Scientist: Which surface of the target, a MazG-like nucleotide pyrophosphohydrolase, does this nanobody cover? Here are the sequences.

Target: MTITPSTVEALRELQQTCGDTAASKGFHDDRPVEGPELANWQGNKLLLIVSEVVEAHDEIRNGKAATKTYYPTSVGVDTGAPHKPEGVPSEIADAVIRCFDFAYTEGFDLAGIIAEKLIYNASRERLHGKKF

Starting nanobody: QVQLVESGGGLVQAGGSLRLSCAASGSGVDITTYGWYRQAPGKQRDFLAVISSAGSTLYADSVKGRFTISRDNAKNTAYLQMNSLKVEDTAVYYCAAISKANKNYVYWGQGTQVTVSS

In silico complex, binder last:
């Protein structure tokens, strides 16, 4: 089973959006050109992804259901003002956004790689079923 | 902003133990995530462990079972308990932290040397 070409293109647009947003906030301004400093910068960005994942786990440890998105504002007014989402789904969304931003800055097509891996995983499972 | 100071490094015989500390201070010391890394001469920094504010942990396979990350939120301090040390654990050990106030920046300490002799 593979994802459709239109889905792949939508994910490429999401990558662009995630990257452009982070760039507009200056989050790429300190990226080194090359060498060990670049590797350290890349490592820092990967640590930020890991931090979102462990914060998602913290929500579960704190008794929140994995499906619960919530909006903790003291006012709680829902008259068009955006409220910050929190919870496991919010932390997972943050991790995904950071993954696409990383692909943006490092110059690879994450949507294309996802499509390729889905094809490979489907082929491998089929081969294992026939051979085992 | 946030300053991190590592301590507890030193010389230890193989098979021994050390406990590293990472004290966080300054404005914005509400730390969501601490991490420990190490760097041997001429190598990139290696990931070792992370701990979240509620105690969720991840470890690199190379140290799993030998190293334990922990934190004391009242003291704004993270720890790395290192047991069964090997000569290949010789490196400068670095603490990393991500504050709640600025989740787009990783703070680093200056590092503490750990030397494991045979």
């Amino acid at each position: 089973m593979t994802i459709t070409p239109s889905t792949v293109e939508a994910l490429r647009e999401l990558q662009q959006t995630c990257g452009d947003t982070a760039a507009s906030k200056g989050f790429h301004d300190d990226r080194p050109v090359e060498g060990p400093e670049l590797a350290n910068w890349q490592g820092n960005k990967l640590l930020l992804i890991v931090s979102e994942v462990v914060e998602a786990h913290d929500e579960i440890r704190n008794g929140k259901a994995a499906t619960k998105t919530y909006y903790p504002t003291s006012v709680g007014v829902d008259t068009g003002a955006p409220h910050k989402p929190e919870g496991v789904p919010s932390e997972i969304a943050d991790a995904v956004i950071r993954c696409f931003d990383f692909a943006y800055t490092e110059g690879f097509d994450l949507a294309g790689i996802i499509a390729e891996k889905l094809i490979y995983n489907a082929s491998r499972e089929r081969l294992h079923g026939k051979k085992f | 902003q946030v300053q991190l100071v590592e301590s507890g490094g030193g010389l230890v015989q193989a098979g021994g133990s050390l406990r590293l500390s990472c004290a966080a201070s300054g404005s914005g010391v509400d730390i969501t995530t601490y991490g420990w890394y190490r760097q041997a001469p001429g190598k990139q920094r290696d990931f070792l462990a992370v701990i979240s504010s509620a105690g969720s942990t991840l470890y690199a396979d190379s140290v799993k079972g030998r190293f334990t990350i922990s934190r004391d939120n009242a003291k704004n301090t993270a720890y790395l308990q290192m047991n069964s040390l090997k000569v290949e654990d010789t490196a400068v050990y670095y603490c990393a932290a991500i504050s709640k106030a600025n989740k787009n920046y990783v703070y680093w300490g200056q590092g503490t040397q750990v030397t494991v002799s045979s």

Colleague: A mostly helical face. Numbering each chain sequentially, with no antibody scheme, the binder's Y37, I98 and V106 gather around the target's L47, while its CDR2 loop lies against the target's V54, H57, D58 and R61. All structures and outcomes here are computed predictions, not assay measurements.

Scientist: Does S52E give this binder better predicted affinity than the starting design has?

Colleague: No, far poorer. The binder's S52 rests against the target's V54 and hydrogen-bonds to D58. With glutamate there is no reliable pose, perhaps because it brings extra length and negative charge beside that aspartate.

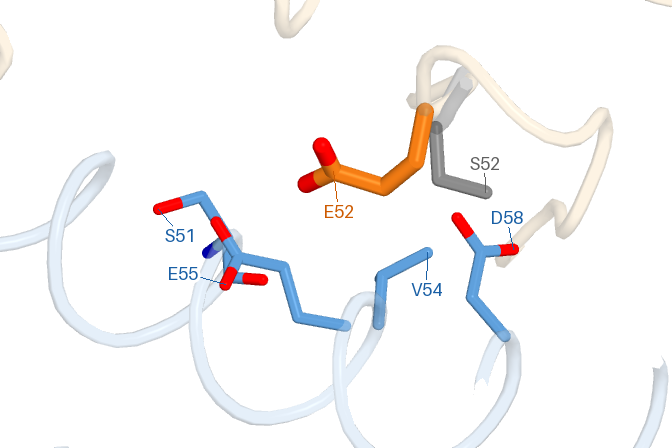
S52E near the target's V54 and D58, with the old side chain gray, the new one orange and target residues blue. Dashes in these pictures mark polar contacts in a single prediction; some don't hold up in repeat predictions, and the text doesn't count them.

Scientist: Up, down or flat: predicted binding after S52G?

Colleague: Up, so it becomes the running best. Glycine only grazes the target's V54 and D58. The binder's S52 and S53 give up their side-chain hydrogen bonds to D58, but its S56 gains one to that residue's backbone. Removing a side chain may let the loop settle more comfortably.

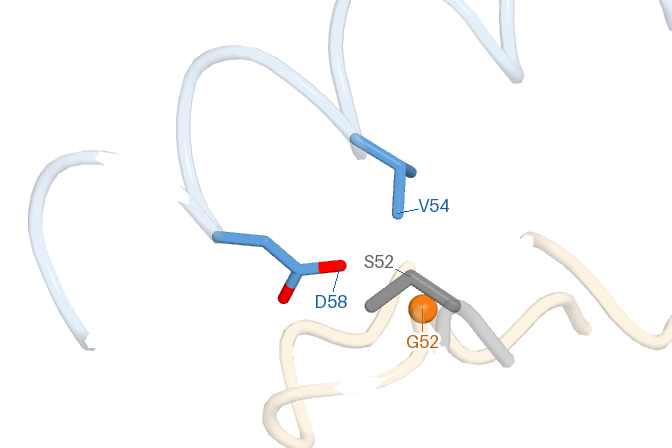
S52G beside the target's V54 and D58.

Scientist: Gain, loss or no change from G52V/S53R?

Colleague: A large predicted loss. The model cannot place the binder confidently. Valine may crowd the space glycine leaves by the target's V54, though arginine could also upset the binder's backbone hydrogen bond from position 53 to the target's D58.

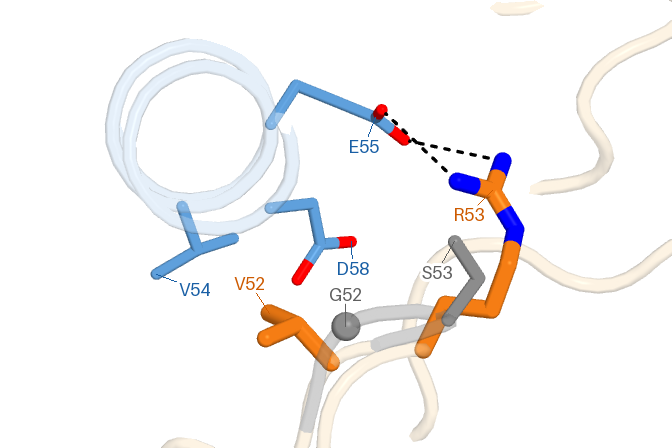
G52V/S53R with the target's V54, E55 and D58.

Scientist: Does G52H/N104I improve on the running best's predicted affinity?

Colleague: No, it is much poorer, with no dependable pose. The binder's N104 lies against the target's F27 and hydrogen-bonds to R98, which an isoleucine side chain cannot do. Histidine also puts a ring in glycine's place, so either change could be responsible.

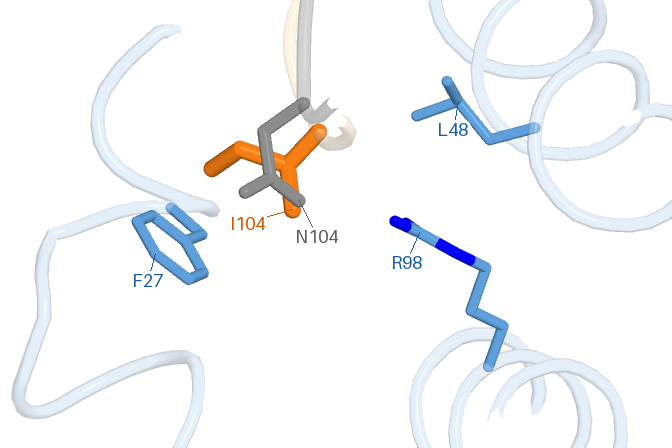
N104I with the target's F27, L48 and R98.

Scientist: Is binding up, down or flat after G52T/V106I?

Colleague: Far down in the prediction, and the pose is uncertain. The binder's V106 nestles against the target's N44, L47 and L48, where isoleucine adds bulk. Threonine branches close to the backbone, so I suspect crowding at binder position 52 too.

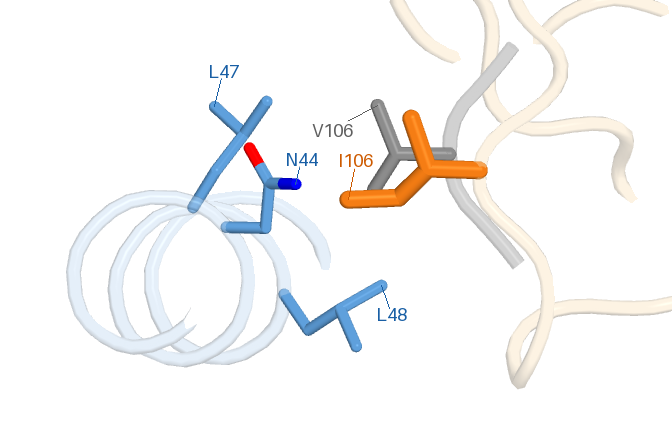
V106I among the target's N44, L47 and L48.

Scientist: A gain, a loss or neither from S53Y/I98Q?

Colleague: A heavy predicted loss, without a trustworthy pose. The binder's I98 covers the target's L47 and L48, and polar glutamine probably suits those leucines poorly. Tyrosine beside the target's D58 may contribute as well.

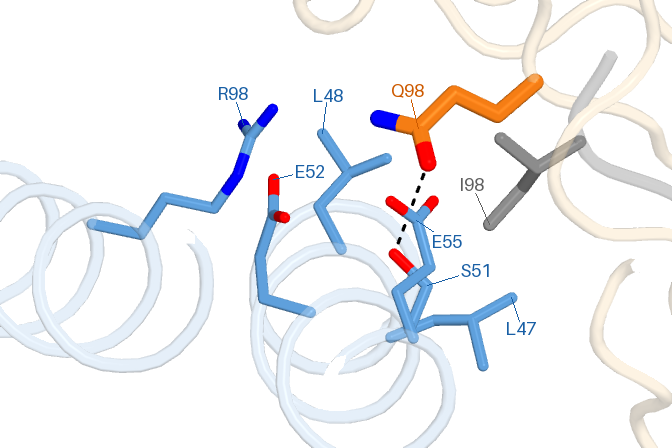
I98Q with the target's L47, L48 and S51.

Scientist: Does A54F/G55L give better predicted affinity?

Colleague: No, about equal, so the running best stays. Phenylalanine keeps alanine's backbone hydrogen bonds to the target's D58 and R61 and reaches N62. Leucine, like glycine, only brushes D58 and R61. There seems to be room here, but little reward for filling it.

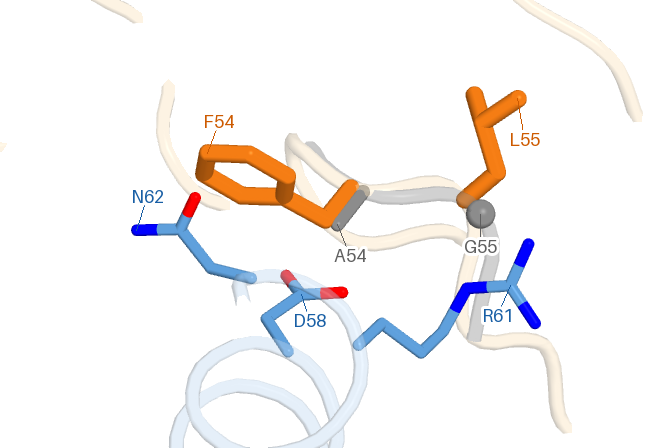
A54F/G55L beside the target's D58, R61 and N62.

Scientist: Up, down or flat for G52Y/S53N?

Colleague: Predicted binding is sharply down, with no convincing pose. Asparagine could disturb the loop's backbone bond to the target's D58, but tyrosine is the likelier culprit. Every variant so far with something larger than serine at binder position 52 fares badly.

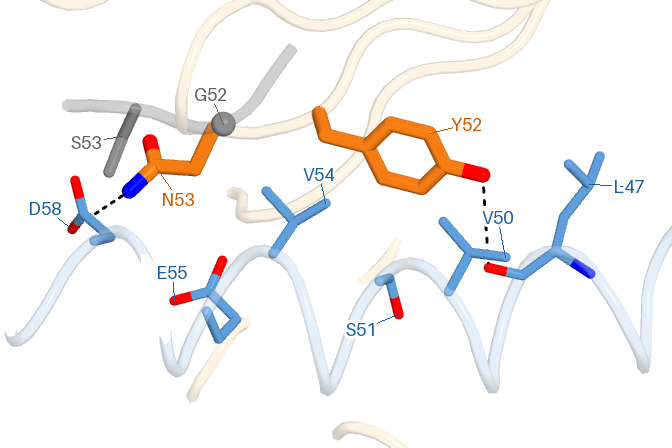
G52Y/S53N with the target's V50, V54 and D58.

Scientist: Gain, loss or no change from T32I/G55S?

Colleague: A predicted gain, and both changes carry forward. The binder's T32 hardly meets the target's E55, whereas isoleucine packs against it, and the binder's T33 gains a hydrogen bond to the target's S51. Serine, like glycine, only skims the target's D58 and R61. The contacts point toward the CDR1 change, though neither is tested alone.

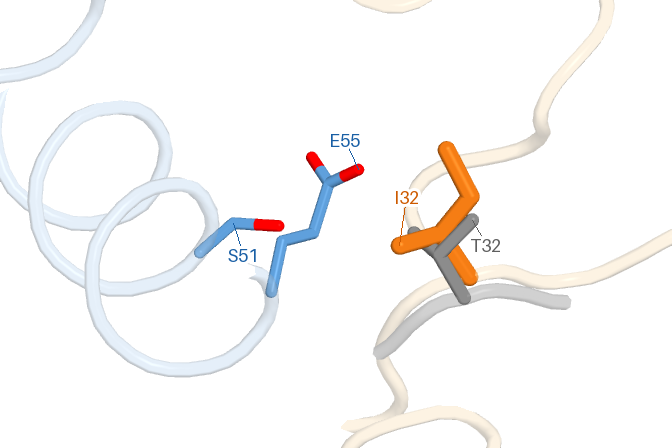
T32I near the target's S51 and E55.

Scientist: Does I32R/A54I beat the running best on predicted affinity?

Colleague: No, it is about level and is not kept. Arginine still packs against the target's E55 and forms salt bridges with E52 and E91, but approaches the target's positive R98. Isoleucine keeps the backbone bonds and reaches the target's N62. The binder's S53 gains hydrogen bonds to the target's E55, while its K103 loses a salt bridge there and its T33 loses the bond to the target's S51. These trades may cancel.

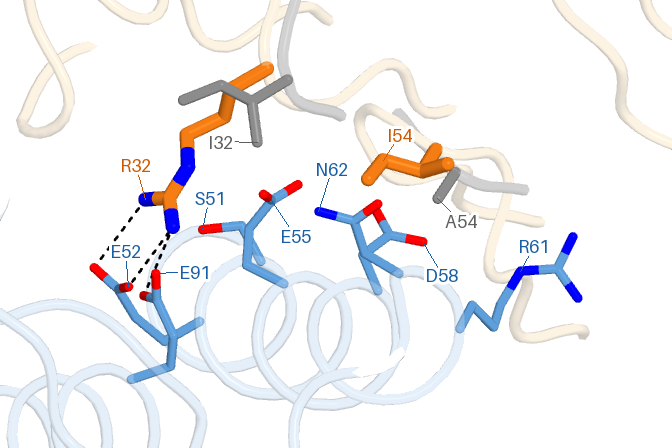
I32R/A54I with the target's E52, E55, D58, N62 and E91.

Scientist: Up, down or flat: binding after S53K/K103D?

Colleague: Up, by prediction, and this is the new running best. The binder's K103 pairs with the target's E55 but sits near its positive K84. Aspartate gives up both the salt bridge and that repulsion, keeping the backbone hydrogen bond to the target's R98. The binder's K53 retains serine's backbone bond to the target's D58. Relieved repulsion may help, but the credit belongs to the pair.

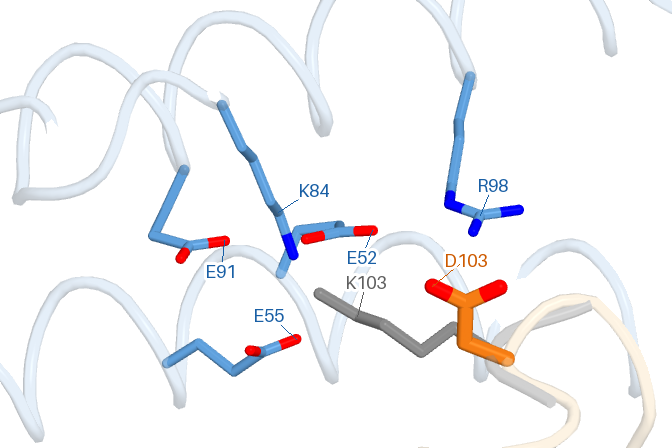
K103D with the target's E55, K84 and R98.

Scientist: Gain, loss or no change from I51V/A96V?

Colleague: A predicted gain, so both join the running best. Before and after, binder position 51 scarcely touches the target's V54, and binder position 96 scarcely touches its L47. The contacts do not explain this result.

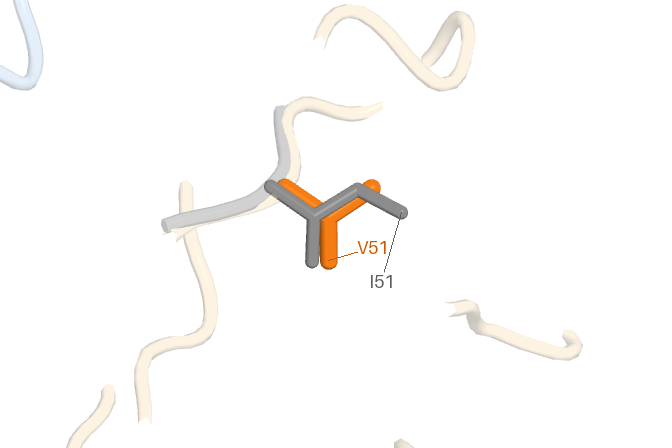
I51V, with no target residue close enough to be drawn.

Scientist: Does A54P/D103E give better predicted affinity?

Colleague: No, far poorer. Proline lies against the target's D58 and N62 but loses alanine's backbone hydrogen bonds to D58 and R61. The binder's S56 also stops packing against D58, although its S55 gains a hydrogen bond to R61. Glutamate keeps the backbone bond to the target's R98 and adds a salt bridge to K84. I suspect proline, which lacks a backbone NH and constrains the loop.

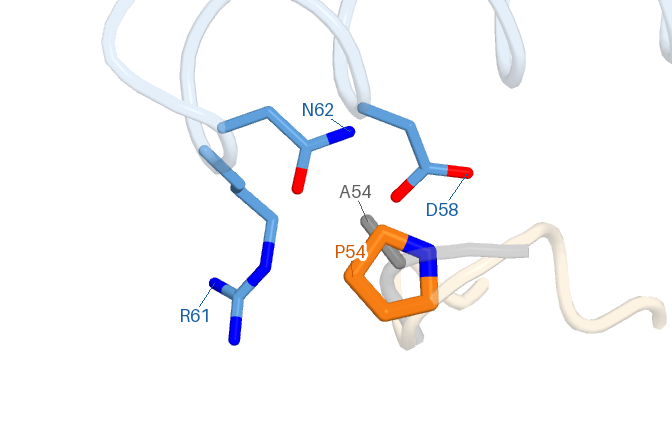
A54P beside the target's D58, R61 and N62.

Scientist: Up, down or flat with I32V/V106I?

Colleague: Predicted binding is down. Valine still meets the target's E55, and isoleucine still meets its N44, L47 and L48. Elsewhere, the binder's V96 packs against the target's L47, and its K100 forms salt bridges with the target's E52 and E55. However, the binder's S56 loses its packing on the target's D58, and its D103 loses the backbone bond to the target's R98. Small size changes may be shifting the whole fit.

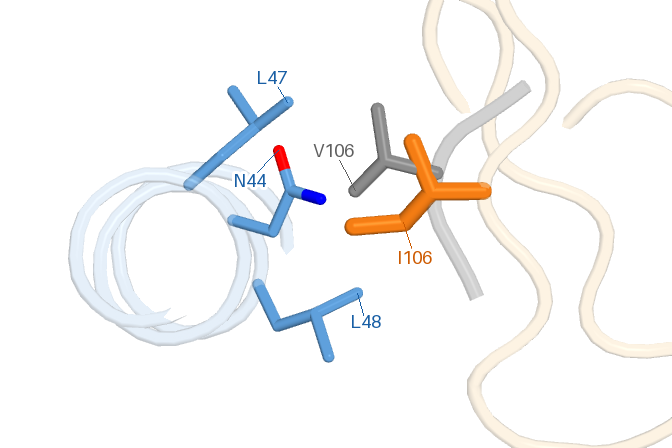
V106I against the target's N44, L47 and L48.

Scientist: Gain, loss or no change from S56H/D103W?

Colleague: A large predicted loss, leaving no credible pose. The binder's S56 fits against the target's H57 and D58, hydrogen-bonding to D58's side chain and backbone. Histidine may be too big for that arrangement, and tryptophan could disturb the binder's backbone contact with the target's R98.

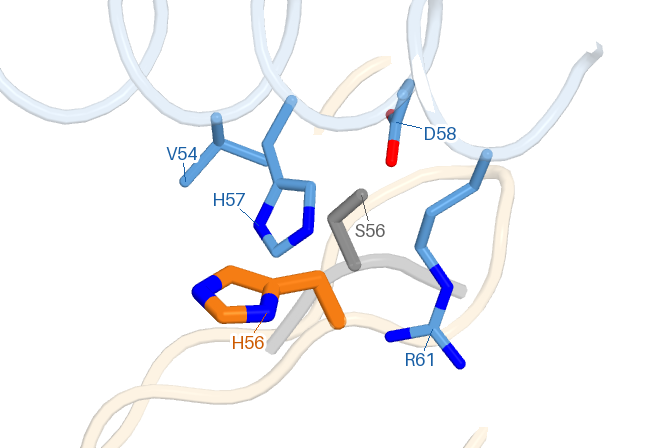
S56H with the target's V54, H57, D58 and R61.

Scientist: Does S55D/S56Q improve predicted affinity?

Colleague: No, it is much poorer, and the binder's placement is unresolved. Aspartate replaces a lightly touching serine with negative charge near the target's D58. Glutamine probably reaches too far to reproduce the hydrogen bonds of the binder's S56. Either could do the damage.

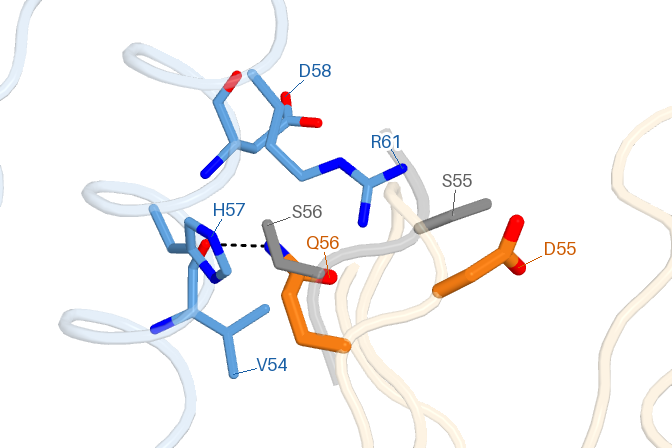
S55D/S56Q with the target's H57, D58 and R61.

Scientist: Which design is best overall?

Colleague: The one carrying T32I/I51V/S52G/S53K/G55S/A96V/K103D. It is predicted to bind far better than the start, with a confidently modelled interface.

Final nanobody: QVQLVESGGGLVQAGGSLRLSCAASGSGVDIITYGWYRQAPGKQRDFLAVVGKASSTLYADSVKGRFTISRDNAKNTAYLQMNSLKVEDTAVYYCVAISKANDNYVYWGQGTQVTVSS

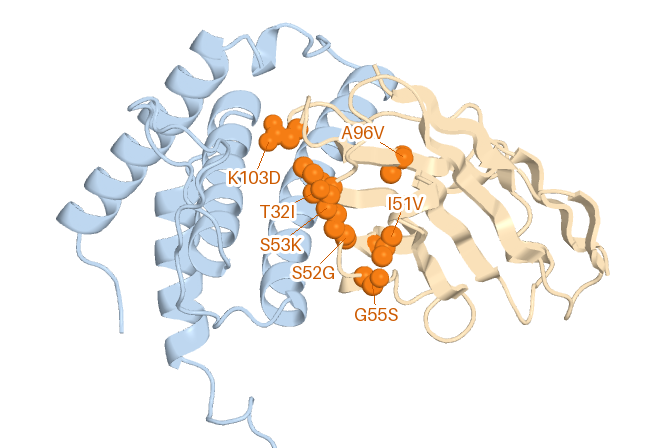
The final complex, with the target pale blue, the binder pale orange and side chains that differ from the start as orange spheres.

Scientist: So what does this target want from a binder?

Colleague: The predictions favor a close fit around its D58: glycine at binder position 52, serine at 56, and backbone hydrogen bonds from 53 and 54. Binder positions 54 and 55 tolerate bulk without clear benefit.

The target's L47 and L48 suit hydrophobic cover from the binder's I98 and V106, with Y37 also on L47. Around that patch, the favored design sets binder I32 against target E55, T33 against S51, W108 against N44, and N104 against F27 and R98. It also has lysine at binder position 53, aspartate at 103, and valines at 51 and 96, all adopted in pairs.

The predictions argue against anything larger than serine at binder position 52. Less certainly, since these changes come with partners, they disfavor proline at 54, larger residues at 56 or 106, glutamine at 98 and isoleucine at 104. Added salt bridges do not by themselves signal better predicted binding, so preserve the close packing and backbone hydrogen bonds first.